Target, a bacterial holo-[acyl-carrier-protein] synthase: MLTENNLFIGTDIVEIERIKHSIHNYGVKFLEKIFTPIEIKYCYDKKNCYLHFAGRFAAKESIKKAIFSSKIINQIDFRSIEIVNDSHGVPVVRVNETLKIKNSQLSISHEKKYAVAFALLTI

Starting nanobody: QVQLQESGGGLVQPGGSLRLSCAASGDTSSIFLMGWYRQSPGKQRELVATILVPPGGDHVYSVKGRFTISRENAKNAWYLQMNSLKPEDTGVYYCHAAFLDGGESWGQGTQVTVSS

A model of the two together, with the target as the first chain:
Amino acid sequence: MLTENNLFIGTDIVEIERIKHSIHNYGVKFLEKIFTPIEIKYCYDKKNCYLHFAGRFAAKESIKKAIFSSKIINQIDFRSIEIVNDSHGVPVVRVNETLKIKNSQLSISHEKKYAVAFALLTI
Amino acid sequence: QVQLQESGGGLVQPGGSLRLSCAASGDTSSIFLMGWYRQSPGKQRELVATILVPPGGDHVYSVKGRFTISRENAKNAWYLQMNSLKPEDTGVYYCHAAFLDGGESWGQGTQVTVSS
């Protein structure tokens, strides 16, 4: 049973073409500002890499929104949030342990034009 | 390390075209992003065009306004086609590669001068 004041949600929807344009307009600066090396390699190795970059971006935005809703901090760098996949392919959130996040759940979905992510944090 | 060498710079009249080449030598297998930057006198280096290199893909291209960046599939070579050149396009053009491990490599630069 969770207390009502411990749950925080975030969601974000990202147009895949926006990510493509950002990469083309800003190059490596965009990628390295937003994604960790592990995330870049994961997304790059996929057939539709722009879709996966968009999914990771939406995931990071969702996590940021949930963290800001908790009011534990009001600013966090994108690279401080890392999305990796577990042995079952489920996206898992890694953040700085000083944030004292007890549990996180993350879901990422995509369609032809958009990626969407939903995050639930227990703090 | 990867070595990048630009060529094809020179003097061109406004409205003209120029094709820059970038030859890559060494182990290029981890390059995931290629680009061209330029630096005008007294200004900072700025991105002109860039393209994500798909794994296993041989040839790609991307159009950005008057410029097209492309890769020739057999040669580890990259190109910048510049059309309708203007005096503000004058500068030193650098080839750039980014690697999956977070490293970058730069060419020595080639001068492009568009006379007014």

The site is a mostly helical patch on the target, running from I23 to F53. At the outset, the nanobody's CDR1 covers target G27, V28, L31, I40 and Y44. CDR2 reaches target I23, H24, Y44 and Y50, while CDR3 meets target V28, K41 and Y44. Residues are numbered sequentially along each chain, without an antibody scheme.

All structures and outcomes here are computed, and none has been checked by experiment. Every replacement is in the nanobody, and each mutant is compared with the parent, meaning the best design so far.

## Mutant 1: T50H and L100F

T50 in CDR2 rests against target H24, and L100 in CDR3 lies on target K41 and Y44. With both replaced, predicted affinity falls sharply.

H50 contacts target G27 instead of H24, while F100 keeps the leucine's partners and adds target I40. Histidine may be too bulky for the threonine's place, though the pair cannot be separated here. The starting design remains the parent.

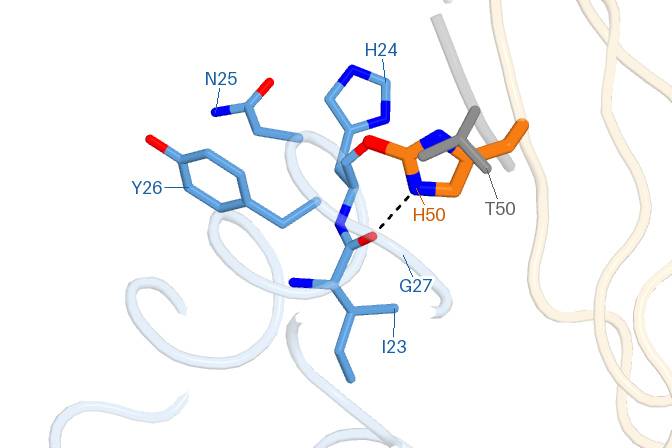
T50H beside target I23 to G27, with the old side chain gray, the new one orange and target residues blue. The close-ups each come from a single predicted structure, whose polar contacts are dashed; the text follows the consensus of the predictions, so the two can differ.

## Mutant 2: I31V and P55D

I31 in CDR1 only grazes target Y44, whereas P55 in CDR2 sits against it. Predicted affinity falls, so neither replacement is kept.

The V31 backbone hydrogen-bonds to target Y44, but D55 finds no stable partner. Giving up proline's contact for an acid near target D45 could be the cost.

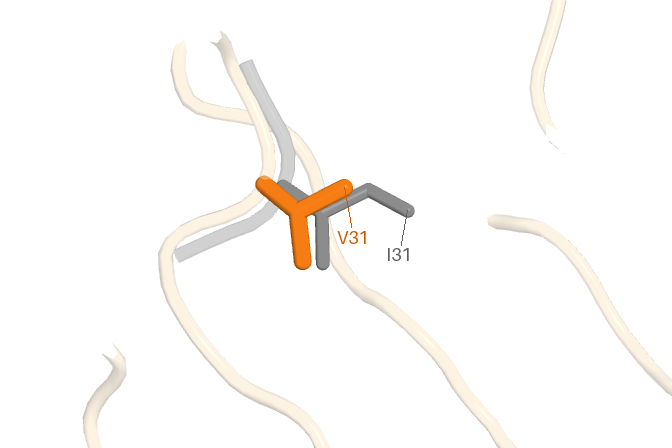
I31V, with no target residue near enough to be drawn.

## Mutant 3: P54K and P55G

Of these CDR2 prolines, P54 just brushes target Y44 and P55 leans on it. Predicted affinity rises, and this mutant becomes the parent.

K54 lies along target Y44, hydrogen-bonds to it through the backbone and forms a salt bridge with target D45. G55 makes no lasting contact, and the backbone bond from nanobody V53 to target Y44 disappears. Lysine suits an aromatic ring next to an acid, having a greasy stem and a positive tip. Glycine may let the loop turn to place it, so the credit belongs to the pair.

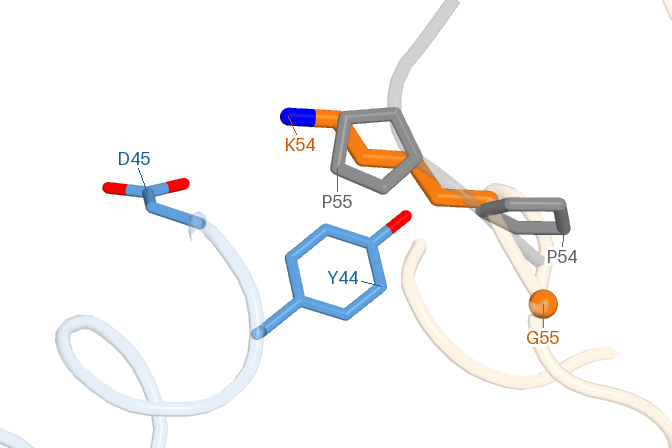
P54K and P55G with target Y44 and D45.

## Mutant 4: L52Y

In the parent, L52 of CDR2 touches target Y44 and Y50. The replacement brings a steep fall in predicted affinity.

No reliable binding pose emerges, so there are no new contacts to read. Tyrosine's extra length and polar hydroxyl may fit poorly in this largely hydrophobic spot. L52 stays.

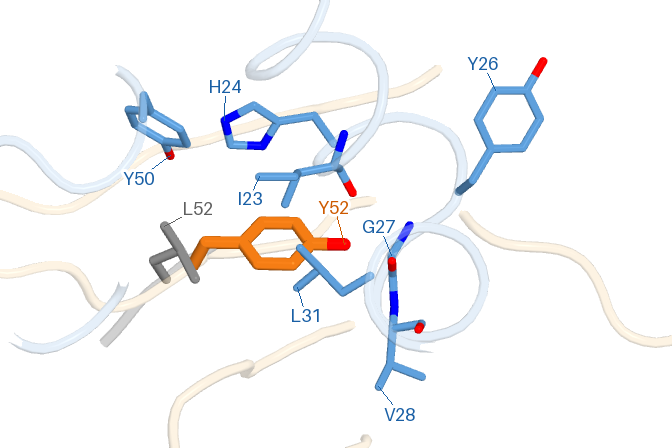
L52Y laid onto the parent's pose, among target I23, H24, Y26, G27, V28, L31 and Y50.

## Mutant 5: G55F

G55 has no consistent contact with the target. With phenylalanine here, predicted affinity falls a long way, and the glycine is retained.

F55 reaches target H24, but the nanobody shifts. Its F32 leaves target I40, its L47 leaves target Y26, and its T50 loses a backbone hydrogen bond to target H24. The large ring apparently wins its contact by displacing the rest of the interface.

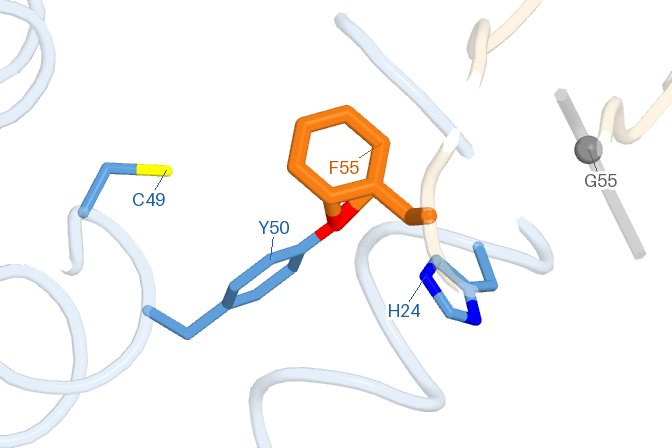
G55F near target H24, C49 and Y50, with the parent laid onto the new pose.

## Mutant 6: F32Y

F32 in CDR1 nestles against target L31, I40 and Y44. Adding a hydroxyl makes predicted affinity rise, and Y32 is carried forward.

The ring keeps the same partners while nearby contacts rearrange: nanobody L52 trades target Y44 for I23, V53 settles on target Y44, and V60 meets target H24. Tyrosine preserves the aromatic packing and offers a polar group near target E32, although no hydrogen bond to it shows in this model.

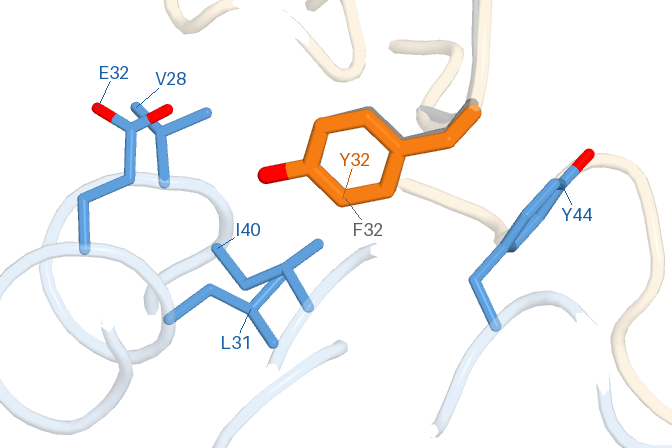
F32Y with target V28, L31, E32, I40 and Y44.

## Mutant 7: L33I and L52F

L33 in CDR1 covers target G27, V28 and L31, and L52 now touches target I23 and Y50. Predicted affinity is essentially unchanged, and the parent stands.

I33 loses target L31, while F52 spreads across target I23, L31, Y44, C49, Y50 and F53. That broader packing brings no net benefit, perhaps because the two replacements offset each other. A ring evidently can fit at 52, which suggests the hydroxyl was tyrosine's problem.

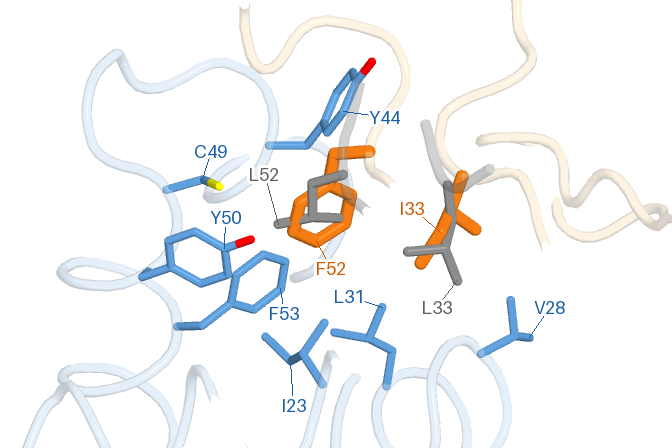
L52F and L33I with target I23, V28, L31, Y44, C49, Y50 and F53.

## Mutant 8: Y32L and V53I

Y32 sits against target L31, I40 and Y44, and V53 also touches that Y44. The result is a large fall in predicted affinity, and both replacements are dropped.

L32 reaches the same residues as the tyrosine, but I53 no longer holds a target contact. Leucine may fill the space less well than a flat ring, or isoleucine may be too large for its place in the loop.

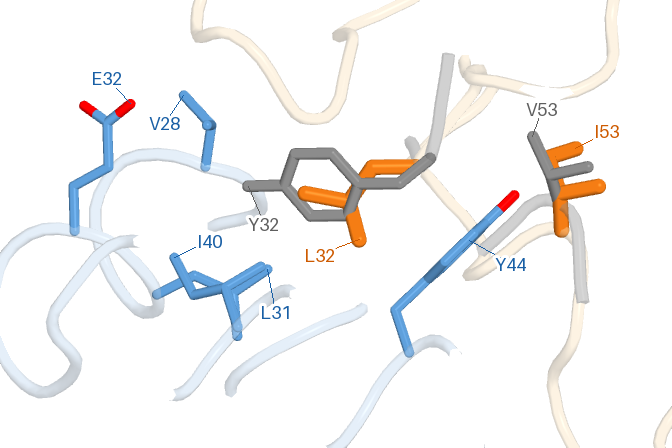
Y32L and V53I with target V28, L31, E32, I40 and Y44.

## Mutant 9: Y32F and L100F

The parent's Y32 and L100 share target I40 and Y44, with Y32 also on target L31 and L100 on target K41. Predicted affinity falls when both become phenylalanine, so the parent is unchanged.

Each ring keeps its predecessor's partners, but nanobody L52 leaves target I23 and V53 leaves target Y44. Since this undoes the helpful F32Y, the missing hydroxyl is a reasonable suspect.

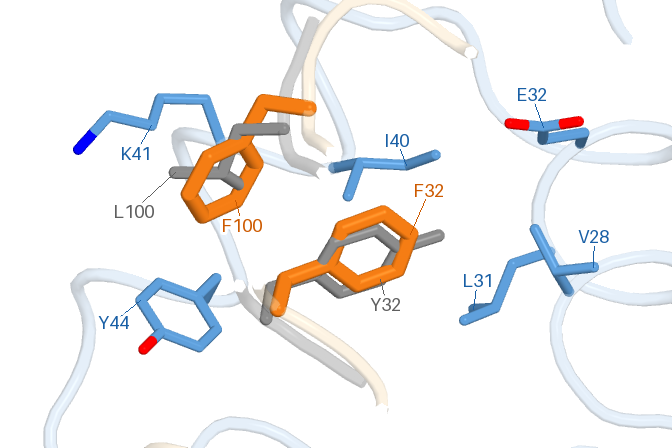
Y32F and L100F with target V28, L31, E32, I40, K41 and Y44.

## Mutant 10: K54G and L100I

K54 lies on target Y44 and pairs with target D45, while L100 contacts target I40, K41 and Y44. Here predicted affinity falls heavily, and neither replacement survives.

The complex has no dependable pose. Glycine removes both the lysine's packing and its charge, and isoleucine's branching changes the shape offered to the same helix. Either could be responsible.

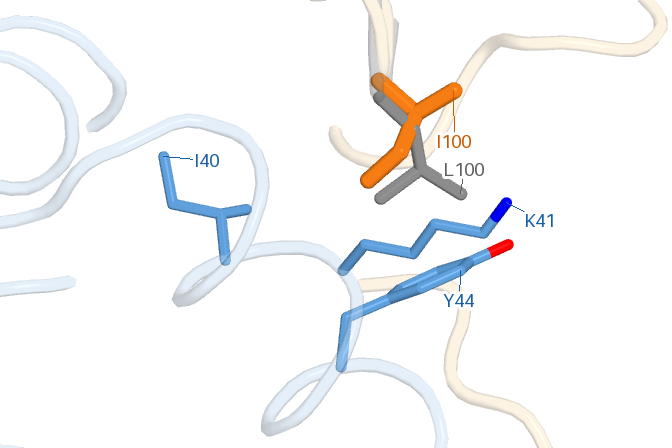
L100I with target I40, K41 and Y44.

## Mutant 11: V53A and L100F

V53 rests on target Y44, and L100 on target I40, K41 and Y44. This combination gives a rise in predicted affinity and takes over as the parent.

A53 still touches target Y44, and F100 lies on target K41 and Y44. Nanobody K54 gains hydrogen bonds involving its own backbone and target Y44, and to the backbone of target D45. Framework K75 also hydrogen-bonds to target Y44. The smaller alanine may let CDR2 settle closer. L100F appeared in two losing mutants, so its effect probably depends on what accompanies it.

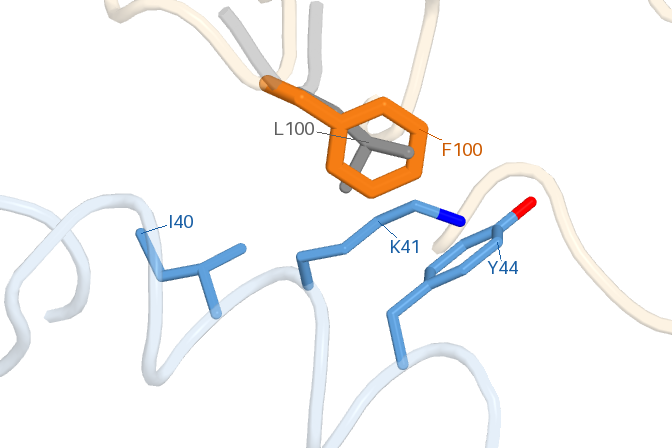
L100F in this mutant, with target I40, K41 and Y44.

## Mutant 12: L52P

L52 contacts target Y50 in the new parent. Predicted affinity falls far below the parent's, and leucine is kept.

P52 touches target C49 and Y50, but nanobody K54 loses its bond to the target D45 backbone, and K75 loses its bond to target Y44. Proline restricts the backbone and likely bends CDR2 away from its favored shape.

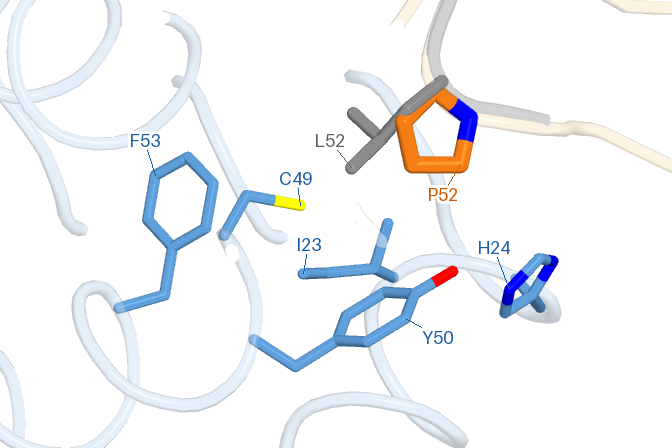
L52P with target I23, H24, C49, Y50 and F53.

## Mutant 13: Y32F

In this parent, Y32 hydrogen-bonds to target E32 as well as touching target L31, I40 and Y44. Removing only its hydroxyl makes predicted affinity fall, so tyrosine stays.

F32 retains the packing but cannot make that bond. Nanobody K54 swaps its bond to the target D45 backbone for a salt bridge, and K75 lets go of target Y44. Together with mutant 6, this isolates the hydroxyl as useful, plausibly because it can engage target E32.

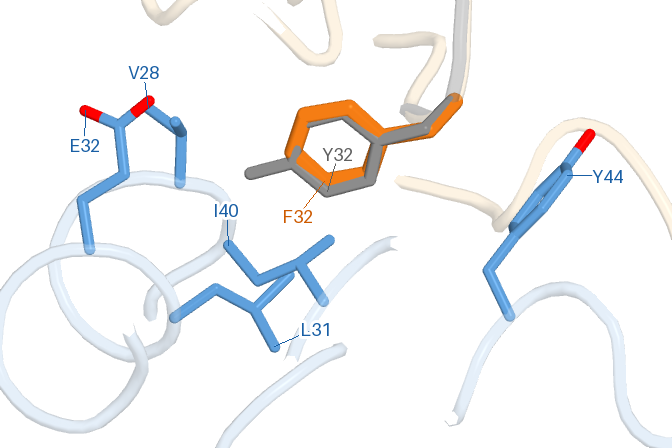
Y32F with target V28, L31, E32, I40 and Y44.

## Mutant 14: L33H and K54W

L33 covers target G27, V28 and L31, while K54 lies on target Y44 and hydrogen-bonds with Y44 and D45. A severe fall in predicted affinity follows, leaving the parent in place.

No trustworthy pose is found. Histidine brings polarity to a nonpolar patch, and tryptophan puts a rigid, uncharged bulk where lysine was. Their separate effects are unknown.

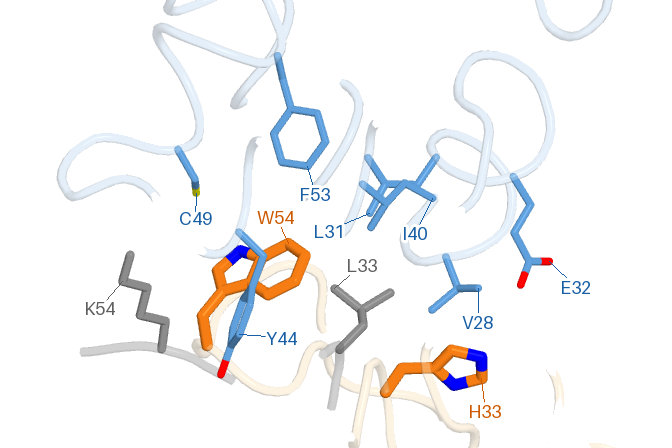
K54W and L33H with target V28, L31, E32, I40, Y44, C49 and F53.

## Mutant 15: Y32M and T50H

Y32 holds target L31, E32, I40 and Y44, and T50 sits against target H24. Predicted affinity falls substantially, and the mutant is discarded.

M32 keeps only target Y44. H50 again touches target G27, this time with a backbone-to-backbone hydrogen bond to target H24. The lost ring and hydroxyl at 32 could explain the result, though T50H has now featured in two poor mutants.

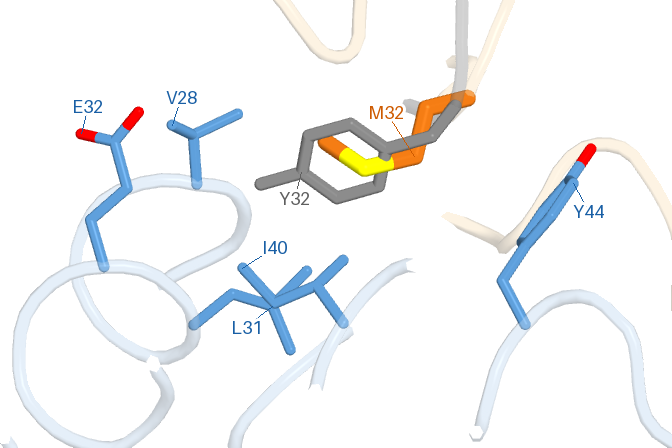
Y32M with target V28, L31, E32, I40 and Y44.

## Mutant 16: L33K and G102M

L33 lies over target G27, V28 and L31, and G102 in CDR3 hardly reaches target E32. With these replacements, predicted affinity falls markedly, and neither is adopted.

K33 forms a salt bridge with target E32, and M102 contacts target P37. However, the nanobody moves, pulling its Y32 off target L31 and Y44 and its L47 off target Y26. The new charge pair seems a poor exchange for the hydrophobic packing.

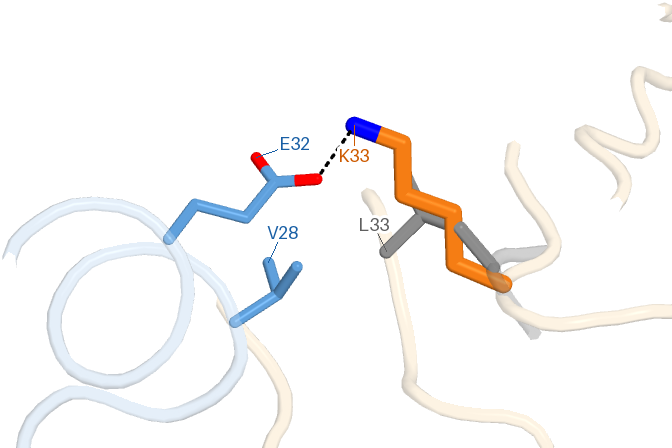
L33K near target V28 and E32, with the parent laid onto the new pose.

## What the target wants

The best design is mutant 11, which carries F32Y, V53A, P54K, P55G and L100F. Its modelled interface is confident, and its predicted affinity is far above that of the starting nanobody.

Final sequence: QVQLQESGGGLVQPGGSLRLSCAASGDTSSIYLMGWYRQSPGKQRELVATILAKGGGDHVYSVKGRFTISRENAKNAWYLQMNSLKPEDTGVYYCHAAFFDGGESWGQGTQVTVSS

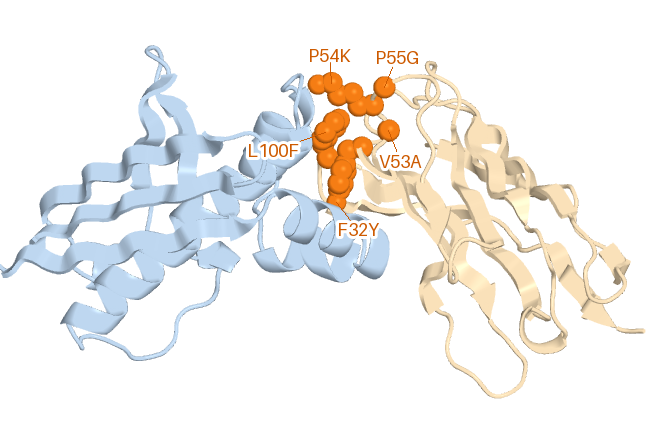
The final complex, with the target pale blue, the nanobody pale orange and side chains that differ from the start as orange spheres.

The predictions favor surrounding target Y44, here with nanobody Y32, A53, K54, K75 and F100. The clearest preference is tyrosine at nanobody position 32, with its ring on target L31, I40 and Y44 and its hydroxyl at target E32. In CDR2, they favor lysine at 54, next to target D45, flanked by small residues at 53 and 55, although that evidence comes mostly from paired replacements.

Elsewhere on the nanobody, the predictions favor leucine at 33 over target V28 and L31, threonine at 50 against target H24, and a nonpolar side chain at 52 against target Y50. Phenylalanine at 100 does well alongside A53. They disfavor tyrosine or proline at 52 and phenylalanine at 55. Histidine at 50 and polar residues at 33 also look risky, though neither was tested alone. Avoid chasing a new contact or salt bridge if it displaces the packing around target L31 and Y44.